Mutating a minibinder against SsrA-binding protein

The target is SsrA-binding protein from Metamycoplasmataceae: MPKLIQKNKIVNFDYQIIEKYECGISLMGWEVKSIRAQNVNLKGSFASFKNGELFLSNMHISLYMAVKGDELRARKLLMHKNQLKRIELKQKQQGYTLVPLSIYWNERSKIKIELVLAKGKNKADKRQSEKEKEIDKKIKLYIK

The starting minibinder is: DEEIREELKRLLEEFIKRRALNSKKYRILRIVFVYAVEKDFEDATAEAVKARDNEVRARAWMLIYVYADDPNKQESGRRIALRALQ

A model of the two together, with the target as the first chain:
């Protein structure tokens, strides 16, 4: 039975989802241990192509005491080559964004990323602008 | 360490007050500050990772370092901020 680790809930509010894919992800041993302890944050992350390969950027995996590593390194996403070519073409032609919707353990106990090809909604820009105005008001309350 | 965090907190708040309130460059820092004060570290880190400028990135993660109650988030903030200064 697949087991959810984290869902990136804002994706459904900010994006129109066009297609969904299951990806593997290349992880170091310390990263797997941290993810098992729920020390991962998908918010703010996105995927992009580099030399025909797909990388997940800005996903934060927290270190634990005895380990050194780069908590914000880009991590390679693993998919069939033909699927990667198709996705890259759609992204270039349509200007779509690749964002993770969730991270989970599959039935074989492997960590997977549910990746979506998505288009930003117009209402997301308005929501962001209103949140920024609220932030500016709060700063005056917190800084004397 | 606690003494250092309190001094850095004061310096960061003064920086925001003097330099960051009306600056497009420091928009990310203002957002991270509010979330960090409110102890919303999922949203604080989600915003902090957007910083591309090394100075902004360092300050954003320093805010997480000084406001976090969880030792793991404190250390993540410290390490990432220091890496951005290199």
């Amino acid at each position: 039975m697949p087991k959810l680790i984290q869902k990136n809930k804002i994706v459904n509010f900010d994006y129109q989802i066009i297609e969904k894919y299951e990806c593997g992800i290349s992880l170091m041993g310390w990263e797997v241990k941290s993810i098992r302890a729920q020390n991962v944050n998908l918010k703010g992350s996105f995927a992009s192509f580099k030399n025909g390969e797909l990388f997940l950027s800005n996903m934060h995996i927290s270190l634990y005491m005895a380990v050194k590593g780069d908590e914000l390194r880009a991590r390679k996403l693993l998919m069939h080559k033909n699927q990667l070519k198709r996705i890259e073409l759609k992204q270039k032609q349509q200007g779509y964004t690749l964002v993770p919707l969730s991270i989970y353990w599959n039935e074989r106990s492997k960590i997977k990323i549910e990746l979506v090809l998505a288009k930003g909604k117009n209402k997301a820009d308005k929501r962001q602008s209103e949140k920024e105005k609220e932030i500016d008001k709060k700063i005056k309350l917190y800084i004397k | 360490d606690e003494e250092i965090r309190e001094e850095l907190k004061r310096l960061l708040e003064e920086f925001i007050k003097r330099r960051a309130l009306n600056s497009k460059k420091y928009r990310i820092l203002r957002i991270v500050f509010v979330y960090a004060v409110e102890k919303d570290f999922e949203d604080a880190t989600a915003e902090a990772v957007k910083a591309r400028d090394n100075e902004v990135r360092a300050r954003a993660w320093m805010l997480i370092y000084v406001y976090a109650d969880d030792p793991n988030k404190q250390e993540s903030g410290r390490r990432i901020a220091l890496r951005a200064l290199q």

All structures and binding outcomes here are computed predictions, with no experimental affinity measurements behind them.

The first variant makes Glu42Gln and Ile80Val in the binder, and its predicted affinity is lower than that of the starting design. Position 42, in helix 3, keeps its backbone hydrogen bond to target Asn41. In helix 5, Ile80 lies against target Glu71 and Leu72, whereas the shorter valine reaches only Glu71. Neighbouring binder Arg79 also loses its salt bridge to that glutamate. These losses may outweigh the contacts gained elsewhere. The starting design remains the incumbent, the best so far and the parent of the next variant.

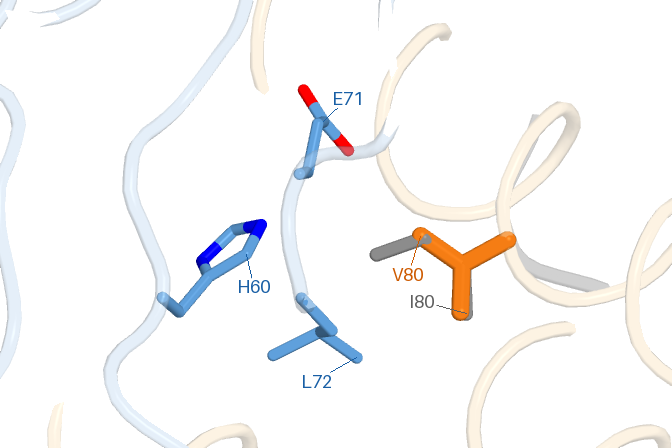
Ile80Val is shown with the old side chain in gray, the new one in orange, and target His60, Glu71 and Leu72 in blue. The close-ups each come from a single predicted structure, whose polar contacts are dashed; the description keeps to bonds found in a majority of the models.

Phe33Glu with Lys50Glu is far less likely to bind, by the model. In the incumbent, Phe33 of helix 2 rests on target Tyr142 and Ile143, while binder Lys50 only grazes target Asn58. The variant cannot be placed reliably, so its contacts are unknown. A carboxylate against a nonpolar patch is a plausible cause, although the charge reversal at position 50 may contribute.

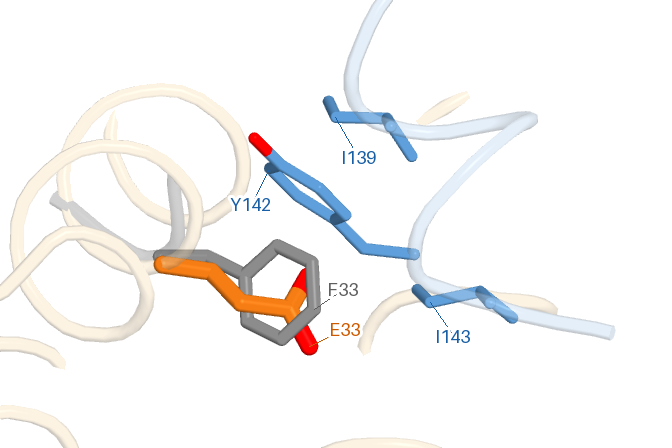
Phe33Glu is overlaid on the incumbent's pose beside target Ile139, Tyr142 and Ile143.

Combining Glu38Asp and Arg57Gln is predicted to be severely damaging. Glu38, in helix 2, lies against target Lys138 and Tyr142, making a salt bridge to the first and a hydrogen bond to the second. Binder Arg57, in helix 4, has only marginal contact with target Leu72. No dependable complex emerges, perhaps because aspartate, though equally charged, is one methylene too short to serve both partners.

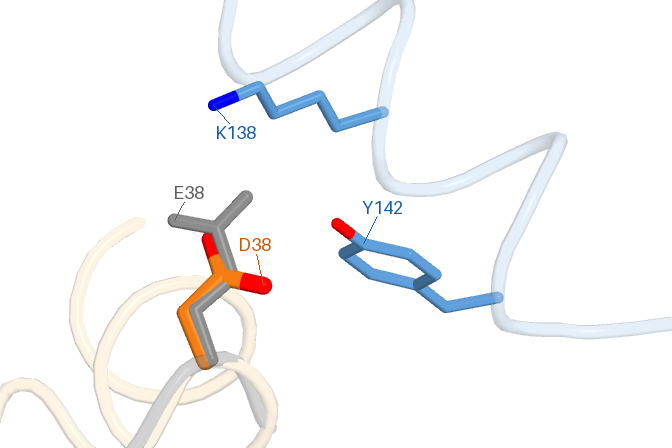
Glu38Asp is superimposed on the incumbent's pose with target Lys138 and Tyr142.

With Ala46Arg and Val49Ser, both in helix 3, predicted affinity is much lower. Ala46 sits against target Lys43, and Val49 contacts target Asn58 and Leu72, with a backbone hydrogen bond to the asparagine. The variant has no clear binding mode. Arginine would bring bulk and positive charge up to a lysine, and serine would remove nonpolar surface, so either could be responsible.

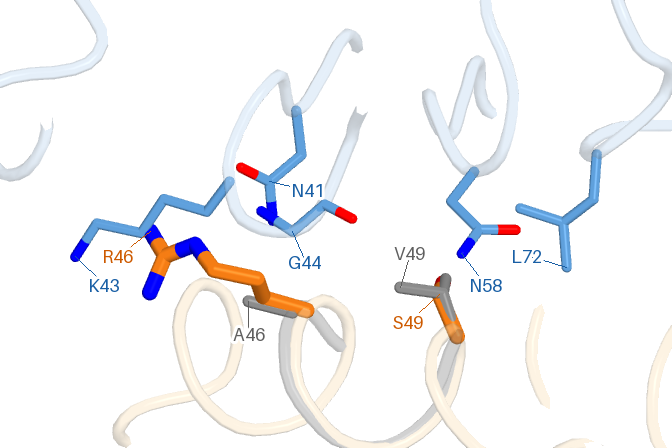
Val49Ser and Ala46Arg are laid onto the incumbent's pose near target Asn41, Lys43, Gly44, Asn58 and Leu72.

The next variant, Arg57Tyr with Ser76Asn, is much less likely to bind, by the model. Ser76 of helix 5 hydrogen-bonds to target Glu71, while binder Arg57 is peripheral. Asparagine can also donate a hydrogen bond, but its larger amide may not fit the same space, and a rigid tyrosine may be awkward at the rim. The modelled complex is too uncertain to distinguish these explanations.

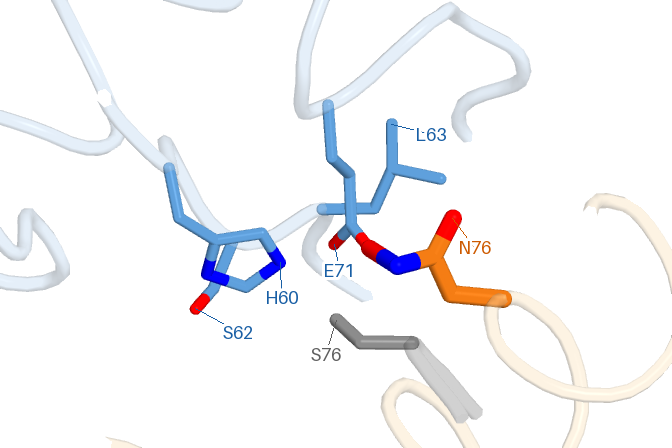
Ser76Asn appears with target His60, Ser62, Leu63 and Glu71.

Phe41Met and Asp43Ser, in helix 3, lower predicted affinity sharply. Binder Phe41 merely brushes target Asn41, but binder Asp43 forms a salt bridge with target Lys43. The variant finds no convincing placement. Loss of the charge pair is the more evident explanation, though the mutations are not separated. The starting design is still the incumbent.

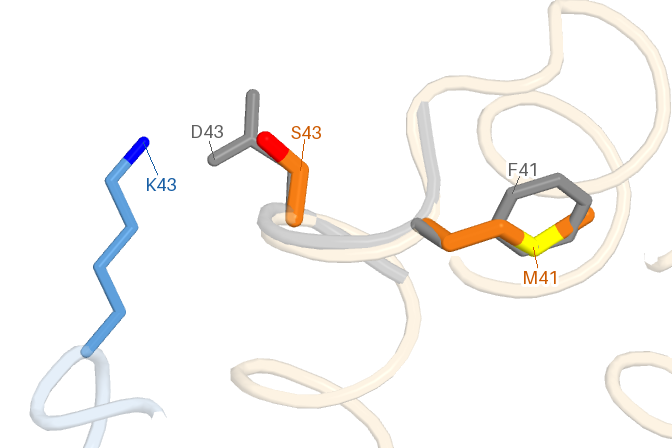
Asp43Ser and Phe41Met are overlaid on the incumbent's pose with target Lys43.

Leu21Arg together with Ala46Gly is predicted to be advantageous. Leu21, in a binder loop, scarcely reaches target Ile139, whereas the longer arginine lies against target Lys140. Glycine gives up alanine's packing on target Lys43 and only skims that residue, Asn41 and Gly44. Elsewhere, binder Arg27 and Phe33 gain packing on target Glu132 and Ile139, respectively, and binder Arg83 trades a hydrogen bond to the backbone of target Gly69 for a salt bridge to Asp70. The added reach, the removed bulk or both may let the helices settle better. This variant becomes the incumbent.

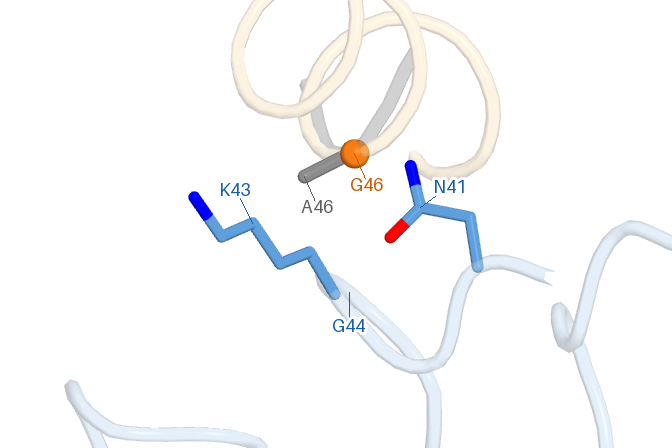
Ala46Gly is shown beside target Asn41, Lys43 and Gly44.

On this background, Asp43Ser and Ser76Val give a far lower predicted affinity. Serine cannot keep the salt bridge to target Lys43, valine has no hydroxyl to offer target Glu71, and the binder's position becomes uncertain. Both variants containing Asp43Ser have now fared very poorly, which casts suspicion on that mutation without isolating it.

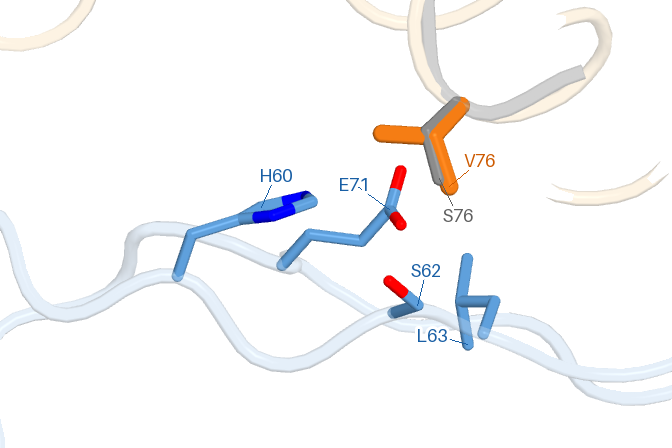
Ser76Val is superimposed on the incumbent's pose among target His60, Ser62, Leu63 and Glu71.

Asp43Asn and Val49Thr make the design far less likely to bind, by the model. In the incumbent, Asp43 pairs with target Lys43 and Val49 nestles against target Gly44, Asn58 and Leu72. Both replacements roughly preserve shape, yet no reliable complex results. This suggests that chemistry matters here: the charge at position 43, the nonpolar character at position 49, or both.

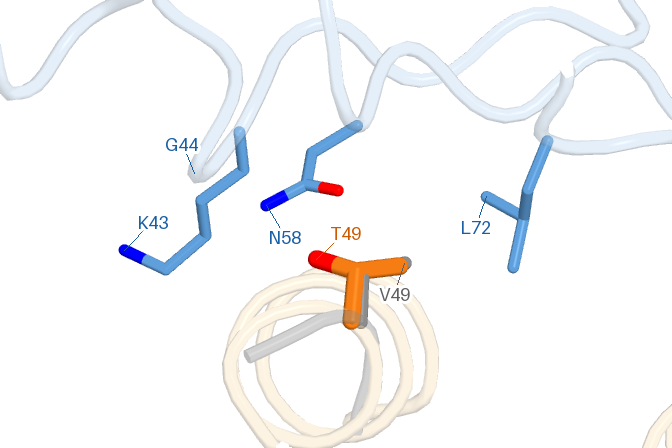
Val49Thr is drawn with target Lys43, Gly44, Asn58 and Leu72.

Tyr35Phe paired with Val49Leu is predicted to be strongly damaging. Tyr35, in helix 2, has only a glancing contact with target Lys131. Leucine keeps position 49 nonpolar but is longer and branches differently, so it may crowd the site by target Gly44. Without a trustworthy structure, a role for the lost tyrosine hydroxyl cannot be excluded.

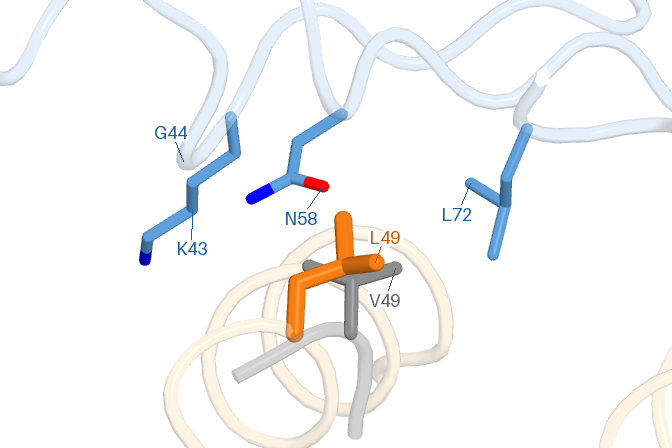
Val49Leu appears beside target Lys43, Gly44, Asn58 and Leu72.

With Glu42Asp and Thr45Ile in helix 3, predicted affinity is higher. Asp42 keeps the backbone hydrogen bond to target Asn41 and the packing on target Lys43. It loses the salt bridge that the incumbent's glutamate makes to that lysine, but adds packing against Asn41. Ile45 contacts target His60, as threonine does in the incumbent, and may cover the ring better with its larger nonpolar surface. A closer fit could explain the gain, though neither mutation can take sole credit. Both are carried into the new incumbent.

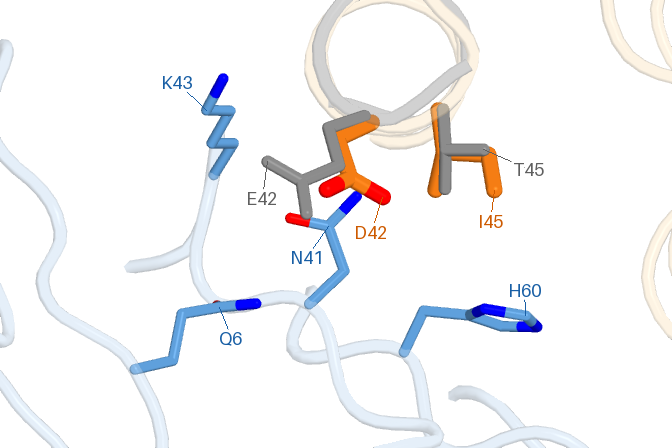
Glu42Asp and Thr45Ile are shown with target Gln6, Asn41, Lys43 and His60.

The variant with Val34Phe and Glu47Asn is less likely to bind, by the model. Val34, in helix 2, touches target Ile135 and Lys138, and phenylalanine extends this to Ile139 and Tyr142. However, Asn47 loses the salt bridge from helix 3 to target Lys131, binder Glu38 parts from target Lys138, and binder Lys17 loses its hydrogen bond to the backbone of target Lys144. The wider packing apparently fails to repay these polar losses.

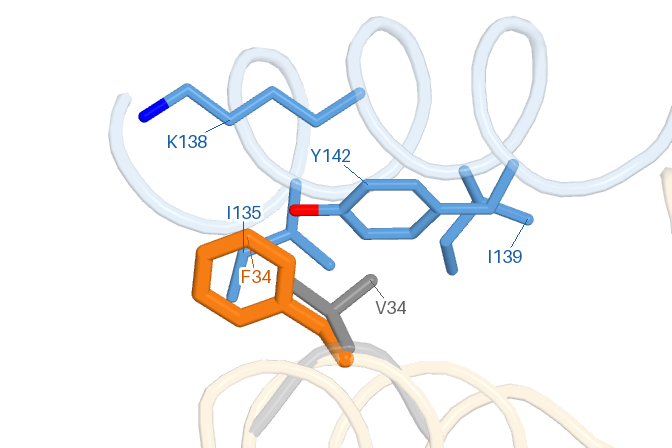
Val34Phe is drawn against target Ile135, Lys138, Ile139 and Tyr142.

Leu63Ser and Asn72Val are predicted to be tolerated, with little net change. Binder position 63, in helix 4, makes no persistent target contact in either form. In helix 5, Asn72 grazes target Asn39 and Leu63, and valine adds only a light touch on Ser62. Packing gained at binder Lys17 and Ile45 may offset packing lost at Phe33 and Val49. Neither mutation is kept.

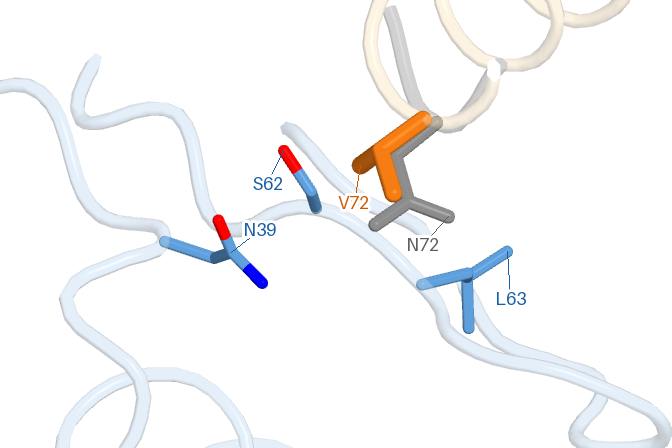
Asn72Val is shown near target Asn39, Ser62 and Leu63.

Glu13Pro with Asn72Val leaves predicted affinity about the same. Pro13 contacts target Ile143 just as glutamate does, suggesting that this contact needs no charge, and Val72 again stays at the fringe. Proline often disrupts helices, but no net penalty is apparent from placing it here in helix 1. The incumbent stands.

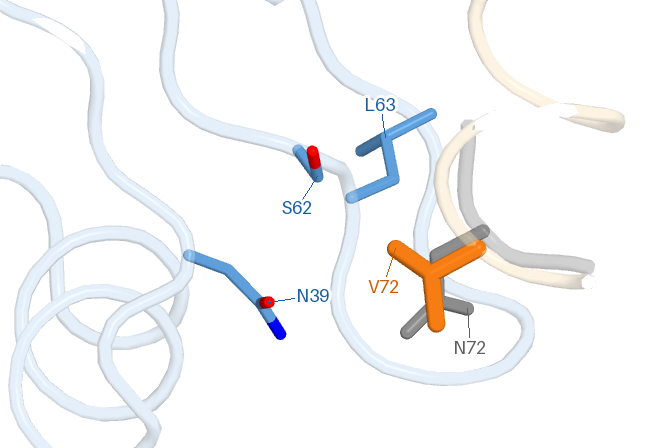
Target Asn39, Ser62 and Leu63 accompany Asn72Val in this variant.

Val34Asn and Glu38Arg together are predicted to be highly damaging. The first puts a polar amide where valine meets target Ile135 and Lys138, and the second puts a positive charge where glutamate pairs with that lysine. The variant cannot be positioned with confidence, as might follow from burying a polar group, from charge repulsion or from both.

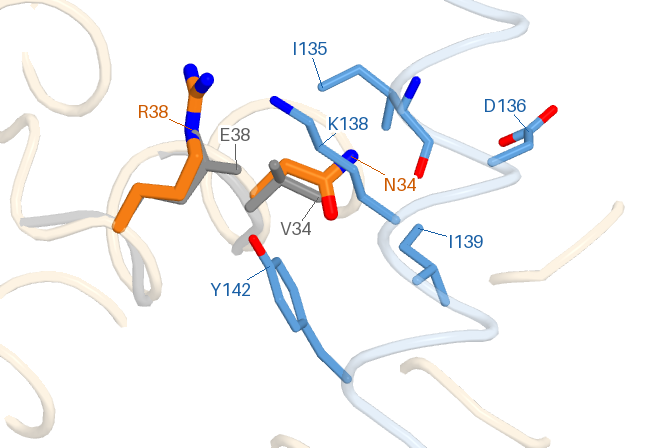
Val34Asn and Glu38Arg are laid onto the incumbent's pose with target Ile135, Asp136, Lys138, Ile139 and Tyr142.

At the same positions, Val34Ile and Glu38His lower predicted affinity. Isoleucine keeps valine's contacts and adds target Ile139 and Tyr142. Histidine preserves the packing and hydrogen bond with Tyr142 but no longer engages target Lys138. As with Phe34, extra nonpolar contact does not seem to make up for a missing salt bridge.

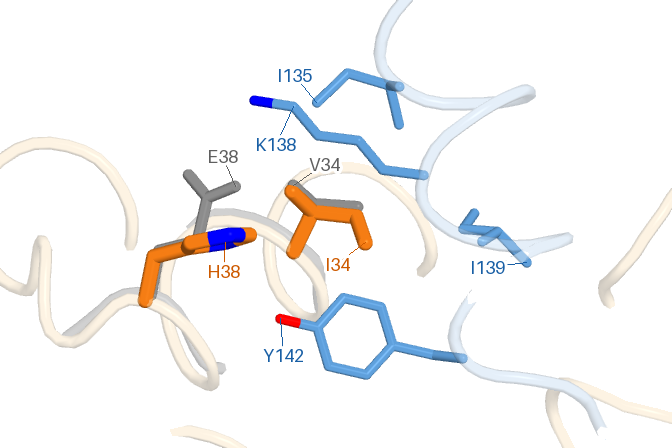
Val34Ile and Glu38His appear with target Ile135, Lys138, Ile139 and Tyr142.

Val34Ser combined with Arg83Tyr is less likely to bind, by the model. Serine retains contact with target Ile135 but not Lys138, and binder Glu38 also loses its hold on that lysine. Tyr83 has no lasting contact to replace arginine's salt bridge with target Asp70. Binder Ile16 gains packing on target Ile139, apparently too little to compensate.

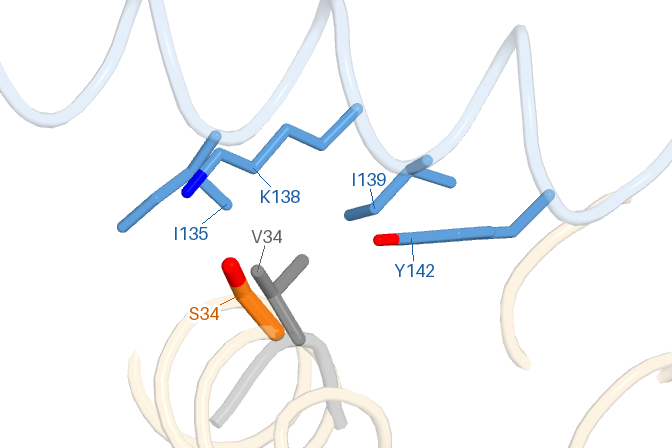
Val34Ser is shown beside target Ile135, Lys138, Ile139 and Tyr142.

For Val37Ile with Ser76Val, predicted affinity is lower. Position 37, in helix 2, rests on target Tyr142 either way. Val76 exchanges the hydrogen bond to target Glu71 for packing on His60, while binder Trp61 loses its own contact with that histidine. These changes point toward position 76 without proving it responsible. The penalty is milder than when Ser76Val accompanies Asp43Ser, consistent with an important role for Asp43, although the backgrounds differ. The incumbent is retained.

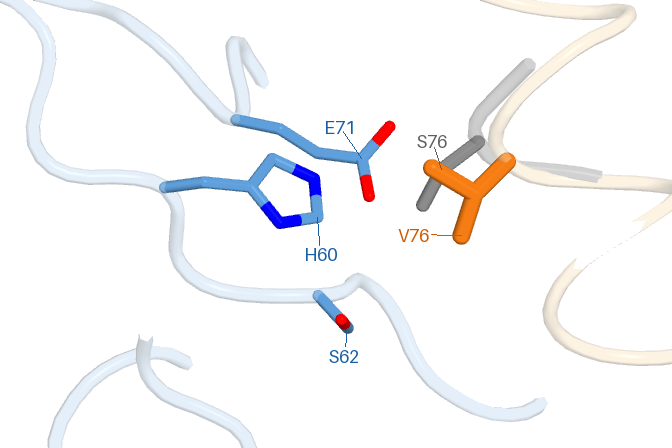
Ser76Val is drawn with target His60, Ser62 and Glu71.

The best design overall carries Leu21Arg, Glu42Asp, Thr45Ile and Ala46Gly. Its predicted affinity is far higher than that of the start, and its interface is modelled with confidence. Its sequence is: DEEIREELKRLLEEFIKRRARNSKKYRILRIVFVYAVEKDFDDAIGEAVKARDNEVRARAWMLIYVYADDPNKQESGRRIALRALQ

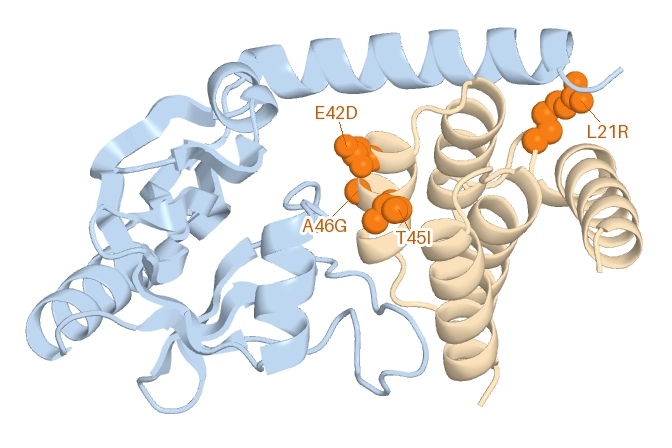
The final complex has the target in pale blue, the binder in pale orange, and side chains that differ from the start as orange spheres.

The predictions favor a binder that engages two parts of this target. Along the target's C-terminal helix and tail, nonpolar binder residues Ile16, Ile31, Phe33, Val34 and Val37 cover the strip formed by target Ile135, Ile139, Tyr142 and Ile143. Complementary charges border that strip: binder Arg27, Arg30, Glu38 and Glu47 pair with target Glu132, Asp136, Lys138 and Lys131, respectively. Valine at 34 and glutamate at 38 are preferred, since every variant altering either fares worse.

Against the target's loops, the predictions favor binder Asp43 facing target Lys43, a compact nonpolar Val49 by target Gly44, Asn58 and Leu72, and the small hydroxyl-bearing Ser76 facing target Glu71. Binder Trp61 and Ile80 cover target Leu72, and binder Arg83 pairs with target Asp70. In the binder, Asp42 with Ile45 and Arg21 with Gly46 are favored as pairs, while positions 13, 63 and 72 tolerate the replacements tried.

Because every variant changes two residues, preferences at single positions remain inferences. Taken together, the predictions argue against putting polar groups on the nonpolar patches, placing arginine at binder position 38 or 46 beside a target lysine, reshaping Val49, or giving up the polar links to target Lys138 and Glu71 in exchange for more packing.